How does a small protein grip a helical surface where tiny glycines and alanines lie among bulky hydrophobic side chains, with charged residues at the edges? That is the problem posed by this site on bacterial L-2-amino-thiazoline-4-carboxylic acid hydrolase. All structures and binding effects here are model predictions, and experiments might show something different.

Target sequence: MISMANRIETIPEKTRWELATKGLTGAYIAISNALKRAAGQKKFEEFNGPLWYEAGKGAKEFAKTLGLPTETAGDVEGVTHLLAQASMGPEFVFEVAESTKDRCVGTTTQCPWHRRWKEQGVDFDTCGVGHQRWGDGAVESLNPNFTFKLTKNMVRGDPHCEWVVERKK

Starting minibinder, 72 residues: MKKKVSKKLLKEFEDLLVEYAKLMDDPKDFLDAIQLYNQFSILPKLGDGEAFEKALKEAKEVVRKFKERKKK

Predicted structure:
């Protein structure tokens, strides 16, 4: 029976996660829009790139804490999937289009960032530089033998987002 | 029923965010703005214009203090 002193327990954990992450992603899009309006796209990207690169480095500790492997392209890409979903909510749904030890291609058509972008009527590229730099930080920190490349982006008009984790030549 | 959040109040909030954004020069400023905005992410959905107006008044004070800190 639910404690009468603590009403938070009446809200399912998945719903709490969803509410928190919708709030966060919505706030990020709104503040990104304000910065773009205040200072333009170039300035937004200059600010945003380093911010997301540093955030991506958190993937190393995340993988260590959970004991996740980081040896193959699929391993590394998989850690980035799990980290993104855990931190940004259940709206983030990923698919793997190709996976070998040397190359892994991930895609999504369901992204909380893109949903808030649409809901708020935002019309500029809020995530090309940020997603690329987050991926750079994450992949470099997980296994420096791999690179990350964002190849398709829904806010730029592609039908889905797509990225490639690939072993350096 | 409850007074809805007007377009005017939403515009005021958006303009306030832009004023804040003009002075951002540190990643912490961006994170603080996200925290401030999160208080508003629910209020329009609850349809409580009075609560939103009160929250906006508080946000204006936060931004005023921020501007003072950035001017030295």
């Amino acid at each position: 029976m639910i404690s009468m002193a603590n009403r938070i327990e009446t809200i399912p954990e998945k719903t709490r996660w969803e509410l928190a992450t919708k709030g966060l992603t919505g706030a990020y899009i709104a503040i990104s829009n304000a910065l773009k309006r205040a200072a333009g796209q170039k300035k937004f990207e200059e600010f945003n790139g380093p911010l997301w690169y540093e955030a991506g480095k958190g993937a190393k500790e995340f993988a260590k804490t959970l004991g996740l492997p980081t040896e193959t392209a699929g391993d590394v890409e998989g850690v980035t999937h799990l980290l993104a979903q855990a931190s940004m909510g259940p709206e983030f749904v990923f698919e793997v289009a190709e996976s070998t030890k040397d190359r892994c291609v991930g895609t999504t058509t369901q992204c909380p960032w893109h949903r808030r972008w649409k809901e708020q009527g935002v019309d500029f590229d809020t995530c090309g530089v940020g997603h690329q730099r987050w991926g750079d930080g994450a992949v470099e920190s997980l296994n420096p033998n791999f690179t990350f490349k964002l190849t398709k982006n829904m806010v730029r008009g592609d039908p889905h987002c797509e990225w490639v984790v690939e072993r350096k030549k | 029923m409850k007074k809805k959040v007007s377009k005017k109040l939403l515009k005021e909030f958006e303009d306030l965010l832009v004023e804040y954004a003009k002075l951002m020069d540190d990643p912490k400023d961006f994170l603080d703005a996200i925290q401030l905005y999160n208080q508003f992410s629910i209020l329009p959905k609850l349809g409580d214009g009075e609560a939103f107006e009160k929250a906006l008044k508080e946000a204006k004070e936060v931004v005023r203090k921020f501007k003072e800190r950035k001017k030295k």

The binder meets the target with two helices and their connecting loop. Each candidate is made from the current lead, the best design so far, and compared with it.

## Candidate 1: Ala33 and Ile34

Q: Is A33L+I34S harmful or helpful?

A: Very harmful, the prediction says. In the binder's second helix, Ala33 rests against target Ile31, and Ile34 against target Ala27 and Tyr28. The candidate cannot be placed reliably on the target. Crowding by leucine and loss of hydrophobic surface with serine are both plausible causes.

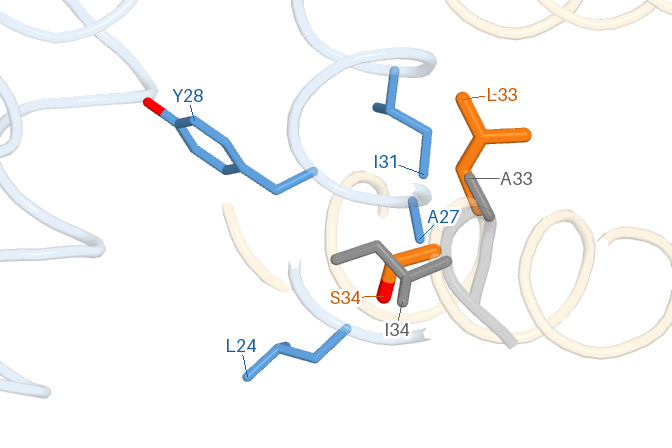
A33L+I34S near target Ala27, Tyr28 and Ile31, with old side chains gray, new ones orange and target residues blue. The close-ups each come from a single predicted structure, whose polar contacts are dashed; a bond that most other predictions lack is treated as absent in the text.

## Candidate 2: Phe30 and Asn38

Q: How does F30L+N38M rate as a change to binding?

A: Severely damaging, as modelled. Binder Phe30 nestles among target Tyr28, Ile31, Phe47 and Leu51, while binder Asn38 grazes target Gly23, Leu24 and Ala27. No trustworthy bound arrangement emerges. Leucine may fill the ring's space poorly, but methionine could share the blame.

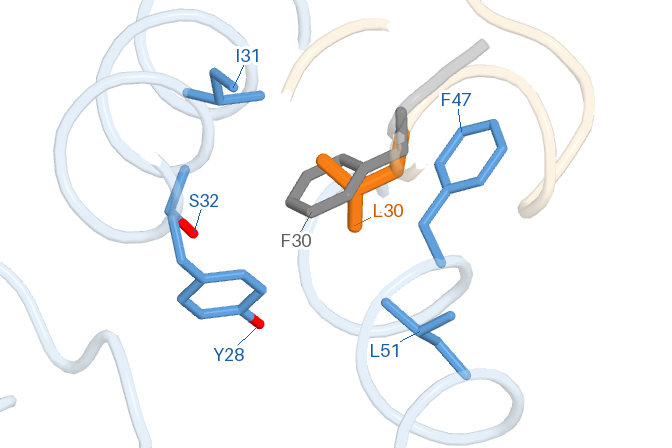
F30L with target Tyr28, Ile31, Phe47 and Leu51.

## Candidate 3: Val18 and Asn38

Q: Is V18W+N38L expected to increase affinity?

A: No; a decrease is expected. Val18, on the binder's first helix, lies against target Ala34, Arg37 and Ala38. Tryptophan may be too large there, and N38L removes a polar amide from the second helix. The candidate's placement is too uncertain to settle either idea.

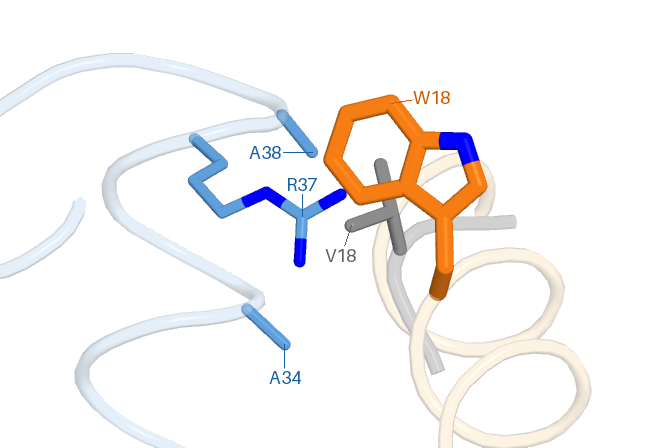
V18W with target Ala34, Arg37 and Ala38.

## Candidate 4: Phe30

Q: Does the F30Y candidate bind less or more avidly than the current lead?

A: About equally avidly, by prediction. The ring keeps target Ile31, Phe47 and Leu51, trades Tyr28 for Leu35, and gains a hydrogen bond to target Ser32. That bond may only repay the cost of taking a hydroxyl out of water. The starting design remains the lead.

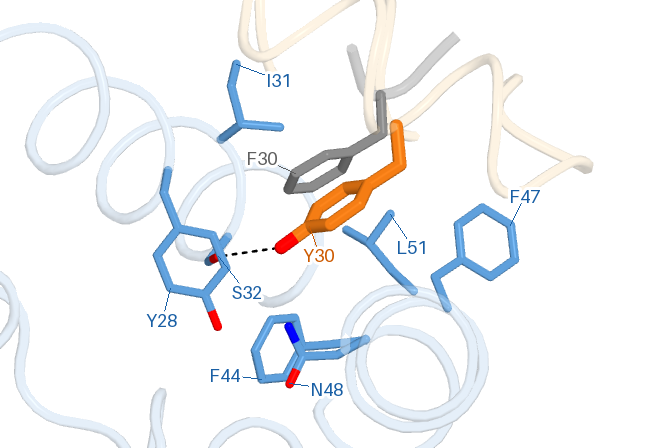
F30Y with target Tyr28, Ile31, Ser32, Phe47 and Leu51.

## Candidate 5: Tyr37

Q: Does Y37V hurt or help?

A: It helps greatly in the model. Tyr37, on the binder's second helix, covers target Gly26, Ala27 and Ala30, whereas valine touches only Ala27. Yet contacts appear elsewhere: binder Leu17, Met24 and Asn38 reach target Ala30, Ile31 and Gly23, respectively. The large ring was probably propping the surfaces apart. Y37V is carried forward.

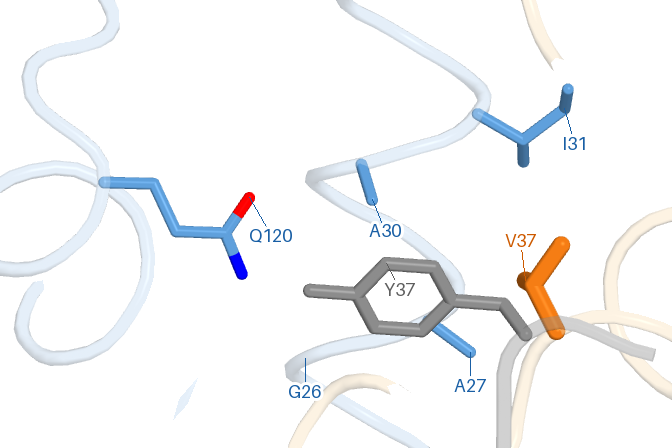
Y37V with target Gly26, Ala27, Ala30 and Ile31.

## Candidate 6: Lys45

Q: How would you rate K45A for binding?

A: Harmful, according to the prediction. Lys45, farther along the binder's second helix, forms a salt bridge with target Glu119 despite the nearby positive charge of target Arg116. Alanine makes no lasting contact. Binder Ser41 now meets target Gly23, but losing the bridge seems to matter more.

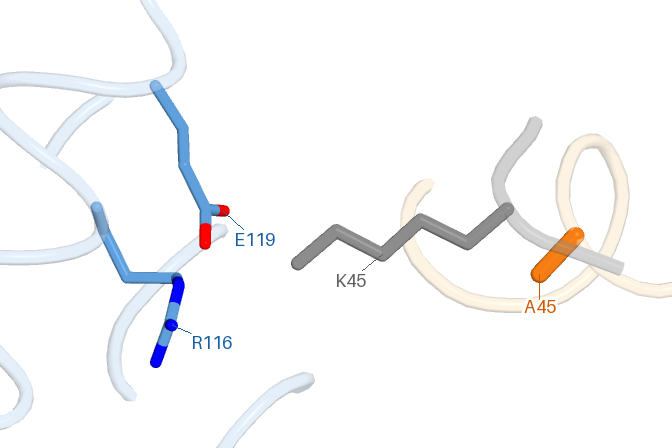
K45A with target Arg116 and Glu119.

## Candidate 7: Ala21 and Lys45

Q: Should we expect A21M+K45G to raise affinity?

A: No; a large fall is expected. Ala21, on the binder's first helix, fits against target Ala34 and Leu35, where methionine may lack room. Glycine gives up the bridge to target Glu119 and tends to loosen helices. Without a dependable complex, neither explanation can be checked.

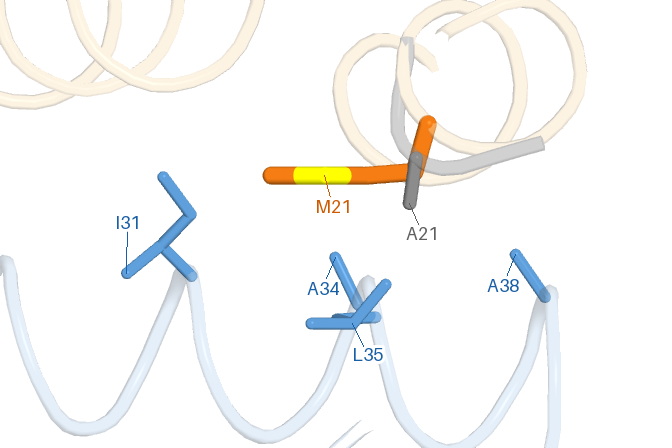
A21M with target Ile31, Ala34, Leu35 and Ala38.

## Candidate 8: Ala33

Q: Can you tell me whether A33V makes binding less or more avid?

A: Far less avid, as computed. Valine touches target Ile31 just as alanine does, but neighbouring binder Ile34 loses target Tyr28. This single swap suggests that even modest extra bulk at position 33 disturbs the seating of the helix.

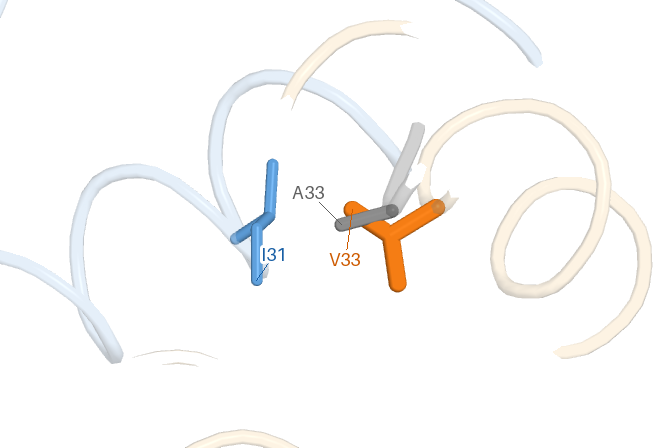
A33V with target Ile31.

## Candidate 9: Glu14 and Asp26

Q: Is E14D+D26S harmful or helpful?

A: Helpful, the model suggests. On the binder's first helix, Glu14 only brushes target Arg37, while the shorter aspartate forms a salt bridge with it. Loop position 26 skims target Phe47 before and after. Binder Ile34 gains target Ile31, and binder Lys11 no longer sits near the like charge of target Arg37, although binder Val18 and Met24 lose target Arg37 and Leu35, respectively. Better charge pairing is a reasonable explanation, but neither swap is tested alone. Both join the lead.

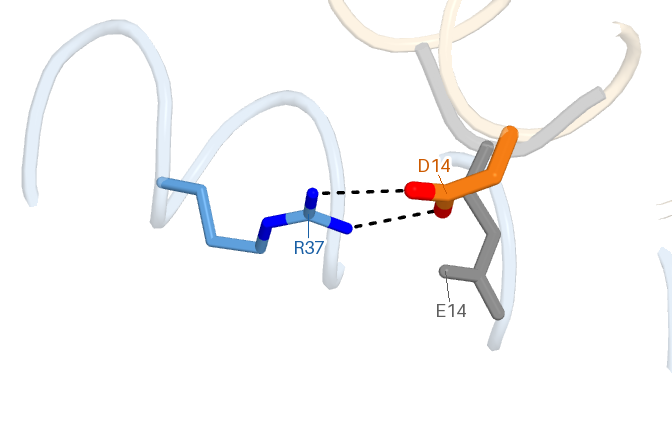
E14D with target Arg37.

## Candidate 10: Leu31 and Asn38

Q: What rating does L31F+N38F earn?

A: Very harmful to predicted binding. Binder position 31 touches target Leu51 either way. In the current lead, Asn38 meets target Gly23 and hydrogen-bonds to the backbone of target Leu24. Phenylalanine lies against both but cannot make that bond, which may contribute to the loss, even though binder Met24 regains target Leu35.

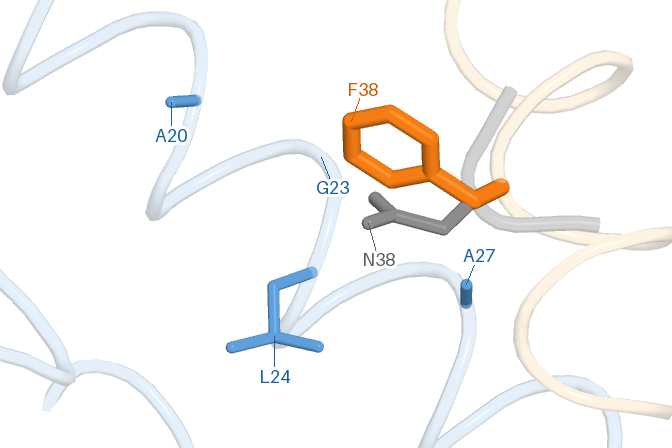
N38F with target Gly23, Leu24 and Ala27.

## Candidate 11: Met24

Q: Is M24Y expected to strengthen binding?

A: No; weaker binding is expected. Met24 in the binder's loop touches target Ile31, and tyrosine adds target Leu35 and Phe47. Binder Val18 and Lys22 also gain target Ala38, and binder Asn38 gains target Ala27. These added contacts do not explain the decline.

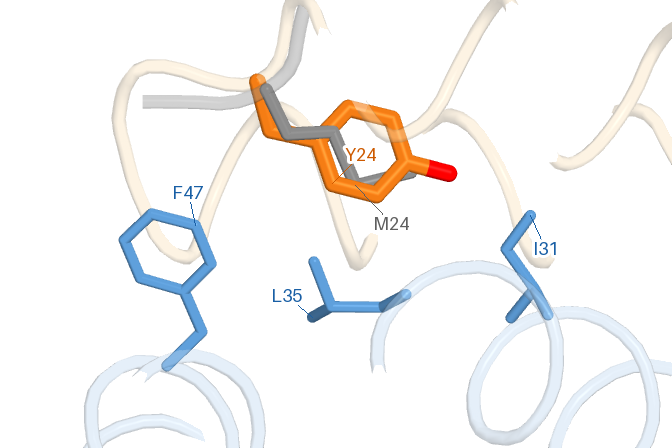
M24Y with target Ile31, Leu35 and Phe47.

## Candidate 12: Asp25 and Ile42

Q: Would D25Y+I42V bind less or more avidly than the current lead?

A: Much less avidly, by prediction. With either set of side chains, binder loop position 25 hardly reaches target Phe47, and second-helix position 42 just grazes target Leu19 and Gly23. Nothing in these contacts accounts for so large a drop.

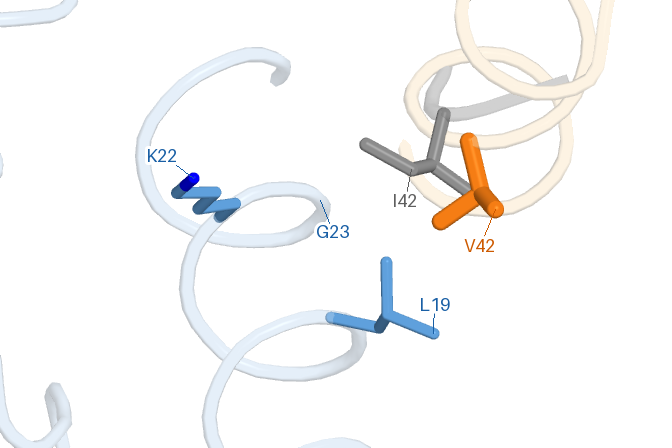
I42V with target Leu19, Lys22 and Gly23.

## Candidate 13: Asp25 and Lys45

Q: Does D25N+K45E do harm or good?

A: Good, as modelled. Binder Lys45 by now has only a glancing contact with target Glu119. Glutamate finds a different partner, lying against target Lys22 and forming a salt bridge, while binder Ile42 settles onto target Leu19. Binder position 25 stays at the fringe of target Phe47. The new charge pair is a plausible cause, though removing the loop's charge at 25 may also matter. Both swaps are kept.

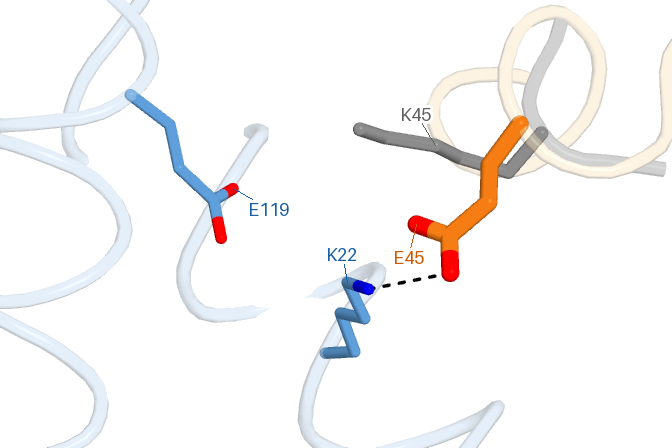
K45E with target Lys22 and Glu119.

## Candidate 14: Ala21 and Glu45

Q: How should we rate A21V+E45D?

A: Strongly detrimental, the computation indicates. Valine retains alanine's contacts with target Ala34 and Leu35, but may crowd them. Aspartate keeps glutamate's charge yet loses the bridge to target Lys22, perhaps because it is one carbon shorter. Either swap could be responsible.

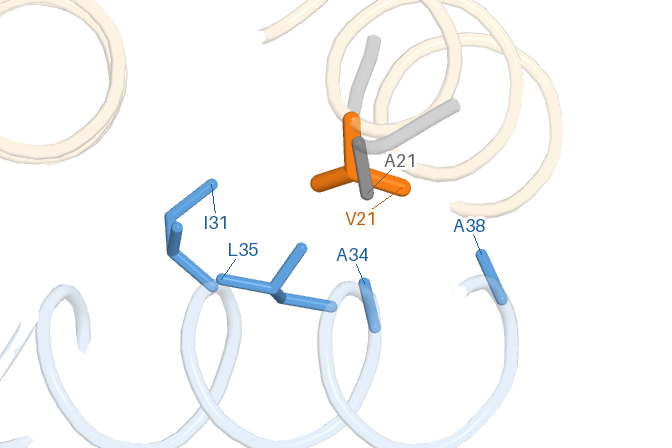
A21V with target Ile31, Ala34, Leu35 and Ala38.

## Candidate 15: Ala21 and Leu23

Q: Is A21V+L23D expected to increase affinity?

A: No; a steep decrease is expected. Valine again meets target Ala34 and Leu35, and binder position 23 has no persistent target contact as either residue. Crowding at 21 would fit every candidate that enlarges it, but aspartate at 23 might also unsettle the binder's first helix.

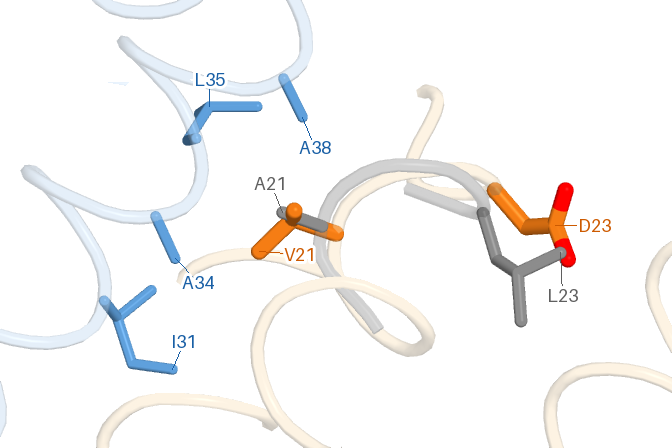
A21V+L23D with target Ile31, Ala34, Leu35 and Ala38.

## What this target wants

The best design is candidate 13, which carries E14D+D25N+D26S+Y37V+K45E. It ranks far above the start, and its interface is predicted with confidence.

Its sequence: MKKKVSKKLLKEFDDLLVEYAKLMNSPKDFLDAIQLVNQFSILPELGDGEAFEKALKEAKEVVRKFKERKKK

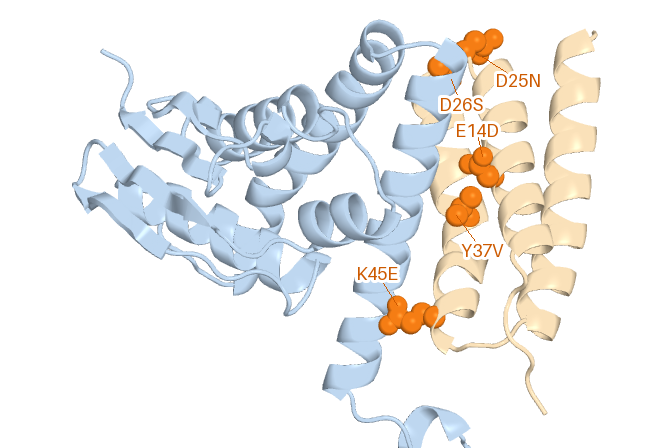
The whole final complex, with the target pale blue, the binder pale orange and side chains that differ from the start as orange spheres.

The predictions favor a hydrophobic centre built around an aromatic ring at binder position 30, where tyrosine does about as well as phenylalanine. In the best design, Phe30 contacts target Tyr28, Ile31, Ser32, Leu35, Phe44, Phe47 and Leu51. Binder Leu17 and Ile34 help enclose target Ile31, while binder Pro27 and Leu31 extend the packing over target Phe47, Pro50 and Leu51.

Where the helices approach closely, the predictions favor small binder side chains: valine at 37, alanine at 33 and probably alanine at 21, though that position changes only in paired swaps. Small polar residues appear to suit the accessible target backbone, with binder Asn38 and Ser41 hydrogen-bonding to target Leu24 and Gly23. At the edges, the preferred designs pair acids with target bases, binder Asp14 with Arg37 and binder Glu45 with Lys22, while binder Ile42 rests on target Leu19 and Lys22.

The predictions argue against extra bulk at binder position 33 and tyrosine at 24 or 37. Less directly, paired swaps warn against enlarging 18 or 21, shrinking 30 or 34, making 38 hydrophobic or shortening the acid at 45. Across this site, a close fit and well-placed polar partners appear to count for more than added contact alone.